# Fitting an antibody to a repair endonuclease

The antibody Fv in this design covers a mixed surface on a nucleotide excision repair endonuclease from Oceanospirillales: the N-terminal helix, the loops that follow it, and a hydrophobic patch where loop and strand residues meet. Every structure and binding outcome here is computed, not measured.

Target sequence: MESLEAIKREIESYHQNYRHSDLNPPNVSDIYNLFPKGELGGGENSWPSTWPNNGLPGVYFIFDEDLVLLYVGKAKNLGSRLSSYFKYASDRTCRVKDTSWRVKPHFLLTASVDRFFEAPSLEEYLIEKLQPSHNSIGVRG

Starting antibody: VH: EVQLVQSGAEVKKPGSSVKVSCKASGYSFRLYLTHWVRQAPGQGLEWIGYIFPYDGETKYAQKFQGRVTLTSDKSTSTAYMELSSLRSEDTAVYYCARGRLFTPIMDVWGQGTTVTVSS VL: DIQMTQSPSSLSASVGDRVTITCRASEHISGYLSWYQQKPGKVPKLLIYNANRLQEGVPSRFSGSGSGTDFTLTISSLQPEDVATYYCQHDYLGSYTFGQGTRLEIK

Predicted structure:
Amino acid sequence: MESLEAIKREIESYHQNYRHSDLNPPNVSDIYNLFPKGELGGGENSWPSTWPNNGLPGVYFIFDEDLVLLYVGKAKNLGSRLSSYFKYASDRTCRVKDTSWRVKPHFLLTASVDRFFEAPSLEEYLIEKLQPSHNSIGVRG
Amino acid sequence: EVQLVQSGAEVKKPGSSVKVSCKASGYSFRLYLTHWVRQAPGQGLEWIGYIFPYDGETKYAQKFQGRVTLTSDKSTSTAYMELSSLRSEDTAVYYCARGRLFTPIMDVWGQGTTVTVSS
Amino acid sequence: DIQMTQSPSSLSASVGDRVTITCRASEHISGYLSWYQQKPGKVPKLLIYNANRLQEGVPSRFSGSGSGTDFTLTISSLQPEDVATYYCQHDYLGSYTFGQGTRLEIK
Repeated sequence: MESLEAIKREIESYHQNYRHSDLNPPNVSDIYNLFPKGELGGGENSWPSTWPNNGLPGVYFIFDEDLVLLYVGKAKNLGSRLSSYFKYASDRTCRVKDTSWRVKPHFLLTASVDRFFEAPSLEEYLIEKLQPSHNSIGVRG
Repeated sequence: EVQLVQSGAEVKKPGSSVKVSCKASGYSFRLYLTHWVRQAPGQGLEWIGYIFPYDGETKYAQKFQGRVTLTSDKSTSTAYMELSSLRSEDTAVYYCARGRLFTPIMDVWGQGTTVTVSS
Repeated sequence: DIQMTQSPSSLSASVGDRVTITCRASEHISGYLSWYQQKPGKVPKLLIYNANRLQEGVPSRFSGSGSGTDFTLTISSLQPEDVATYYCQHDYLGSYTFGQGTRLEIK
């Protein structure tokens, strides 16, 4: 809960302090489970269901299995970016494409913005405030 | 289909406790908040608190601090609300509701559990 | 805690009328506000979230507006099935508070 509360607080702060008052808050998704392993069925926010905020510009948050934040990144198309990290295996389970992850990704969520040009600012703000372990210097994924 | 099914009506004496259950189905129970909200007869909605079943984190409205305990069982996808030291003004319908972490919505509600406190 | 005050407490309107219900927060809550409808004998139903986003399946005659401390729910053309009590609710800064409700009746 600690990482999730911090993300919520910082998105609220960013919106309150730095965005025009007529804008809606960034649309933050539910937690998406990359490795559901037959956990409670429905599956709307679990592999292999559609990526949250698919096709939209924004930021994404990658977590380990303990919901500890690993990485914050941005994309013009959140679905395309997430698909570059996470692929189908032959048995339809999730396969992590890159081996650069020092801790295995397990959960993710996304926050969409109206225009992509907002995403770099939000990303850098969140990296500064949240200090994700895989964003040691604000490197993009 | 996303559902929350609550335990049946309760009649209680002042000073006793009540424990209401809320069984979830159709979604990843441990990854959503479960809120508890009550509504006294003829009155409005009153937020009691929530639990995040993944790690058991709870938050309570100040009015209920010390009298309410929220728990959950991930293996049965069931949330519980226990309210102690009952008084006649605790007579209400008690709802559980699924809450999203970041969007301020209680998008799926249980059917409600009527708790009547009378001497 | 942030207090939510709704106006009016109740109102009567005719079918086809434009209806406006307001909600005021005691502190600035940006757009972290939702509206719920509770029909007689039914459980509450989410209508609007993030001040002006319409929940899926909700008729387009419902709309929300406002920011900061003052928020409005509008029904553009009142229908008989809209008889209900309406509640605003914020979730800003991890707190969850409902307004006292607005009871809407048909004349």

Numbering runs sequentially along each chain. Each variant is built on and compared with the template, the best design so far.

## The hydrophobic patch

Per the model, binding after heavy-chain Y54F/L101V moves upward from the start. In CDR-H2, Phe54 gives up tyrosine's hydrogen bond to the target's Glu65 backbone, but still rests on Leu67 and Phe107 and adds Asp66. In CDR-H3, Val101 trades the target's Met1 and Ile31 for Leu4, keeping a backbone hydrogen bond to Lys8. Either swap may improve the nonpolar fit, and both enter the template.

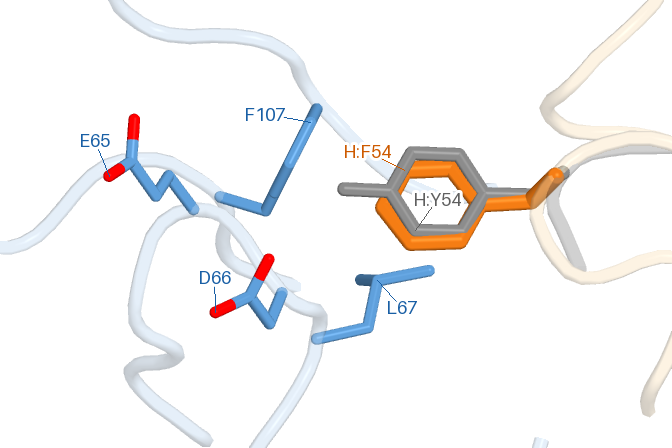
Heavy-chain Y54F beside Glu65, Asp66, Leu67 and Phe107, with the old side chain gray, the new one orange and target residues blue. In every panel, a dashed line is a polar contact in that particular model; a bond that most other predictions lack is treated as absent in the text.

Carrying heavy-chain L31I/F54P, the binder is predicted to be severely impaired. Ile31 in CDR-H1 keeps leucine's partners, but Pro54 reaches only the target's Leu67. Heavy-chain Tyr32 also lets go of the target's Asp30. Proline probably covers too little of the patch and may distort the loop.

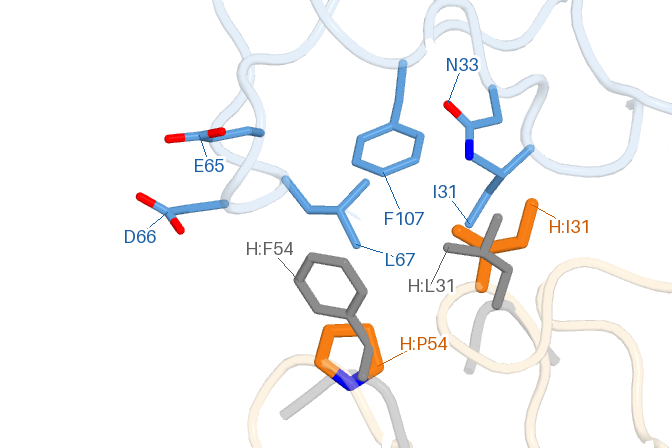
Heavy-chain L31I/F54P near the target's Ile31, Leu67 and Phe107.

Heavy-chain variant L31Y/D55P is predicted to lower affinity sharply. Tyr31 stays on the target's Phe107 while exchanging Ile31 for Leu67. Pro55 loses aspartate's packing and hydrogen bond with the target's Met1, and links to Asp30 and Lys8 break elsewhere. Extra bulk or a stiffened CDR-H2 could be responsible.

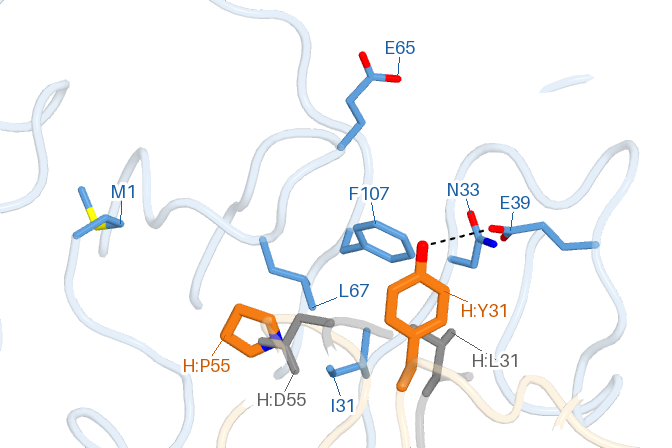
Heavy-chain L31Y/D55P with the target's Met1, Ile31, Leu67 and Phe107.

## The helix and neighboring loops

Modelled binding after light-chain R53G/D91N stays about level with the template. Gly53 in CDR-L2 leaves the target's Asn27, and Asn91 in CDR-L3 gives up a salt bridge to Lys8. Asp91 also sits near the target's Glu12, so removing its charge may relieve a repulsion as it sacrifices an attraction.

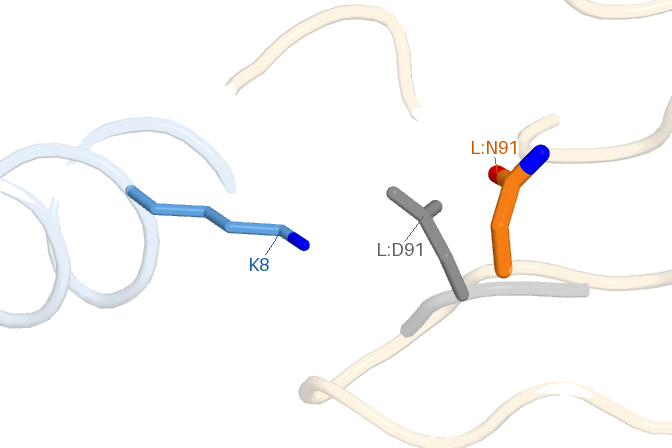
Light-chain D91N beside the target's Lys8.

With light-chain H28Y/S30D, the binder fares far worse in the prediction. In the template, both CDR-L1 residues hydrogen-bond to the target's Gln16. The variant cannot be placed reliably, so its contacts are unknown. A larger ring, or a new negative charge near the target's Glu12, might disturb this edge.

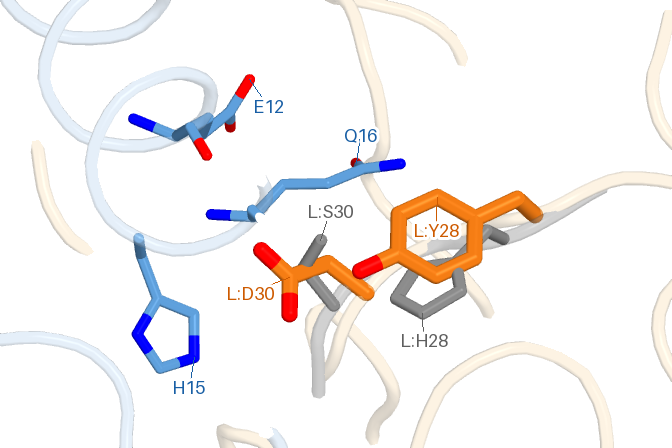
Light-chain H28Y/S30D laid onto the earlier design's pose, near the target's Glu12, His15 and Gln16.

The variant combining heavy-chain S28P/V101P with light-chain Y92I/L93F is expected to roughly preserve affinity. Light-chain Phe93 spreads along the target helix from Arg9 to Gln16, and Ile92 stays against Glu12. Heavy-chain Pro28 meets the target's Glu39, but Pro101 loses Leu4 and the hydrogen bond to Lys8, while CDR-H2 slips off Met1. Gains and losses may cancel.

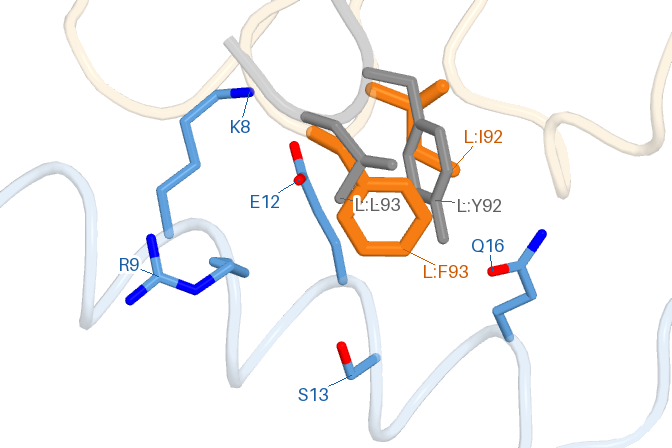
Light-chain Y92I/L93F along the target's Arg9, Glu12, Ser13 and Gln16.

Predicted binding after heavy-chain R30T with light-chain D91S hardly moves. The swaps remove salt bridges to the target's Glu39 and Lys8, respectively, while light-chain Tyr92 picks up Gln16. These charge pairs may be worth little, as often happens when water competes for the charges.

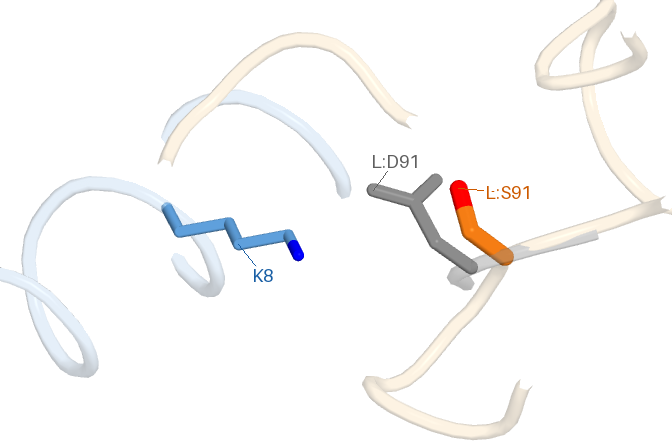
Light-chain D91S next to the target's Lys8.

Carrying heavy-chain E57S and light-chain N50W, the binder is predicted to improve. Ser57 still touches the target's Met1 but removes a negative charge near Glu5. Trp50 extends asparagine's contact with the target's Pro25 to include Asn27. Less repulsion and broader packing are both plausible causes, and both swaps join the template.

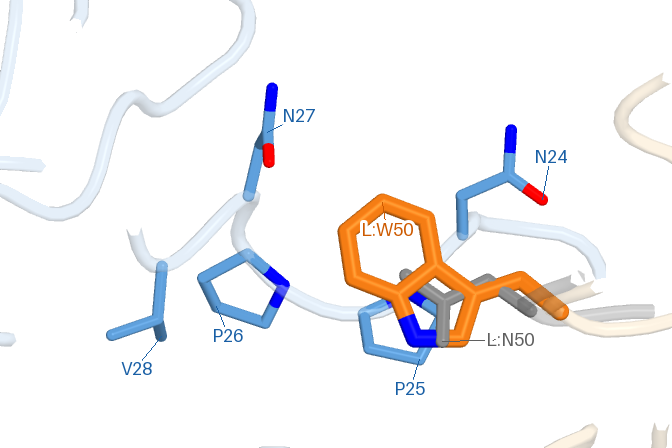
Light-chain N50W against the target loop from Asn24 to Val28.

## Asp30 and the rim of the patch

The variant pairing heavy-chain Y32K with light-chain D91S is computed to leave affinity about unchanged. Lys32 turns tyrosine's hydrogen bond with the target's Asp30 into a salt bridge. Meanwhile, Ser91 drops the bridge to Lys8, and heavy-chain Leu31 leaves the target's Ile31. Lysine looks tolerated here, without a clear benefit.

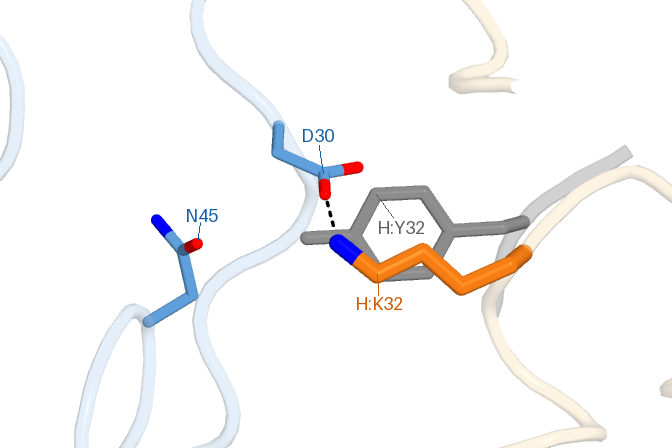
Heavy-chain Y32K near the target's Asp30 and Asn45.

Per the model, binding after heavy-chain Y27F/L33Q/F54L with light-chain R53Q falls steeply. Heavy-chain positions 27 and 33 only graze the target before and after, and light-chain Gln53 loosens contact with Asn24. Leu54 keeps the target's Leu67 but misses Asp66 and Phe107, and neighboring CDR-H2 residues release Met1. The missing ring is a reasonable suspect, though the other swaps could contribute.

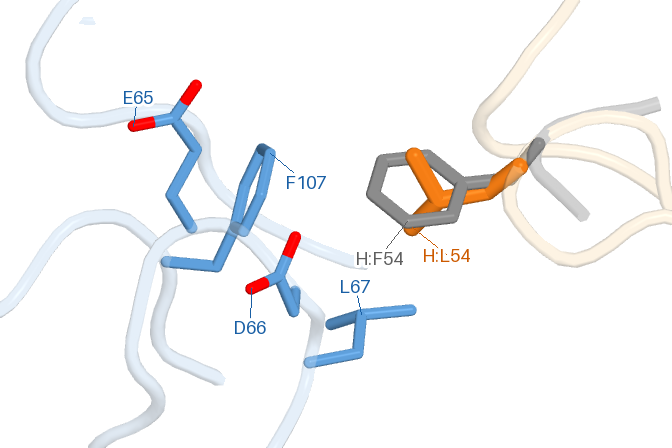
Heavy-chain F54L beside the target's Asp66, Leu67 and Phe107.

With heavy-chain F54M and light-chain Y32P, predicted binding is impaired. Met54 retains all of phenylalanine's partners. Pro32, however, abandons the target's Glu12 and Pro25, and light-chain His28 and Ser30 lose their hydrogen bonds to Gln16. That points toward a disrupted CDR-L1, without clearing methionine.

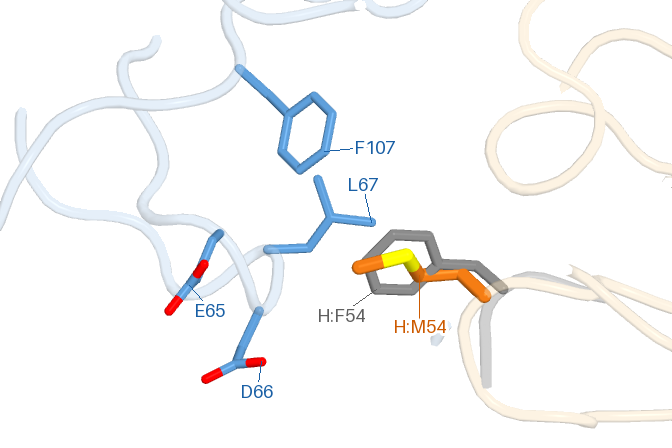
Heavy-chain F54M with the target's Asp66, Leu67 and Phe107.

## Around Lys8 and the N-terminus

Light-chain variant D91S/G94D is predicted to keep affinity near the template's. The salt bridge to the target's Lys8 passes from position 91 to Asp94, which lies close to the like-charged Glu5. Some light-chain contact with Glu12 and Gln16 also fades. The acid seems to have swapped one mixed neighborhood for another.

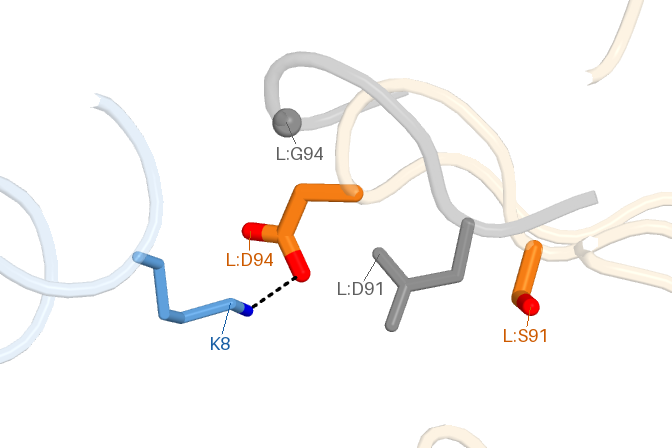
Light-chain D91S/G94D around the target's Lys8.

Modelled binding after heavy-chain Y32K with light-chain W50N/L93K/G94D moves upward. Lys32 pairs with the target's Asp30, and Asp94 takes over Lys8 from Asp91. Lys93 keeps the backbone hydrogen bond to Glu12, while the restored Asn50 only brushes the Pro25 loop. Y32K and G94D each brought no gain alongside D91S, and the contacts do not reveal why this combination does better. All four swaps enter the template.

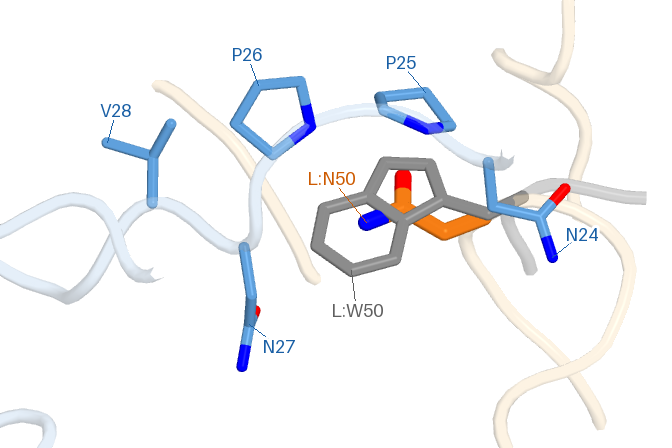
Light-chain W50N beside the target loop from Asn24 to Val28.

Carrying heavy-chain F52L/D55N, the binder is expected to bind less well. Phe52 nestles against the target's Met1, Leu4 and Leu67, whereas leucine makes only glancing contact. Asn55 stays on Met1 but loses the hydrogen bond to its backbone, and light-chain Asp94 parts from Lys8. Both the smaller side chain and the lost charge may loosen this corner.

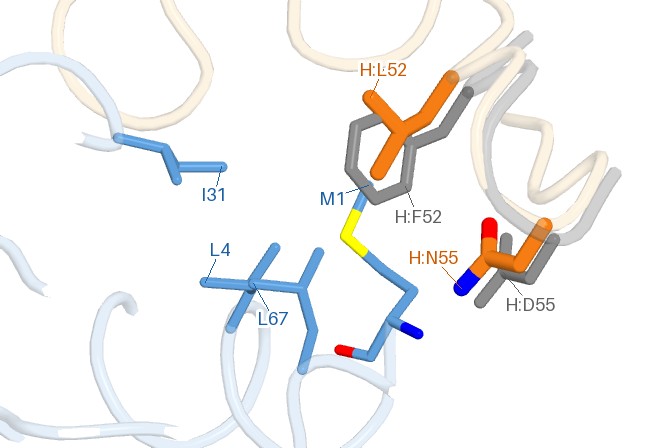
Heavy-chain F52L/D55N near the target's Met1, Leu4 and Leu67.

The variant with heavy-chain K32F/V101L and light-chain R53N/K93L is predicted to roughly preserve affinity. Phe32 lies against the target's Asp30 without a salt bridge, and Leu101 returns from Leu4 to Met1 and Ile31. Asn53 trades packing on Asn27 for a hydrogen bond to Asn24. Positions 101 and 93 keep their backbone hydrogen bonds, which may help explain the tolerance. The template stays.

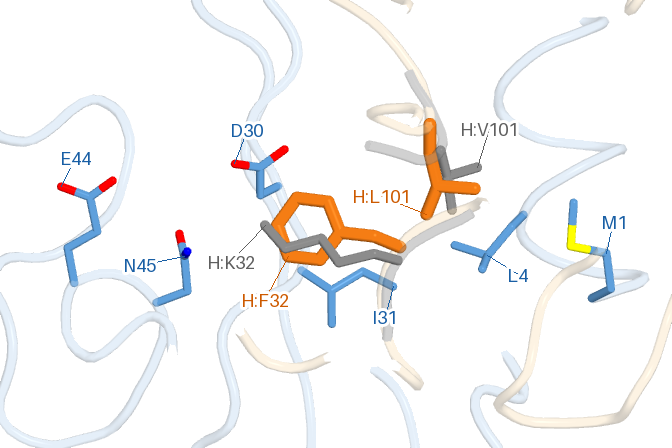
Heavy-chain K32F/V101L with the target's Met1, Leu4, Asp30 and Ile31.

## What this surface asks of a binder

The best design carries heavy-chain Y32K/Y54F/E57S/L101V and light-chain L93K/G94D. It is predicted to bind far better than the start, with a confidently modelled interface.

Final antibody: VH: EVQLVQSGAEVKKPGSSVKVSCKASGYSFRLKLTHWVRQAPGQGLEWIGYIFPFDGSTKYAQKFQGRVTLTSDKSTSTAYMELSSLRSEDTAVYYCARGRVFTPIMDVWGQGTTVTVSS VL: DIQMTQSPSSLSASVGDRVTITCRASEHISGYLSWYQQKPGKVPKLLIYNANRLQEGVPSRFSGSGSGTDFTLTISSLQPEDVATYYCQHDYKDSYTFGQGTRLEIK

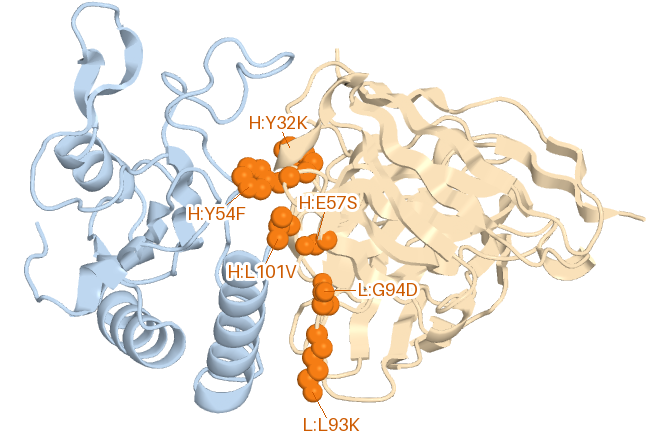
The final complex, with the target pale blue, the binder pale orange and side chains that differ from the start as orange spheres.

No swap was tried alone, so these preferences are inferences. The predictions favor an aromatic core: heavy-chain Phe52 over the target's Met1, Leu4 and Leu67, and Phe54 across Leu67 and Phe107. Heavy-chain Phe102, never varied, covers Ile7, Val28 and Leu109. Around that core, they favor heavy-chain Leu31 against Phe107, Asp55 at the target's N-terminus, a small neutral residue at 57, and valine or leucine at 101.

On the light chain, they favor keeping Tyr32 against the target's Glu12 and Pro25, along with His28 and Ser30 nearby. Salt bridges look negotiable: the target's Asp30 accepts lysine or an aromatic neighbor, and the bridges to Lys8 and Glu39 can go at little predicted cost.

The changes to avoid are those found in variants with weaker predicted binding: nonaromatic residues at heavy-chain 52 or 54, proline at heavy-chain 55 or light-chain 32, and the light-chain H28Y/S30D pair.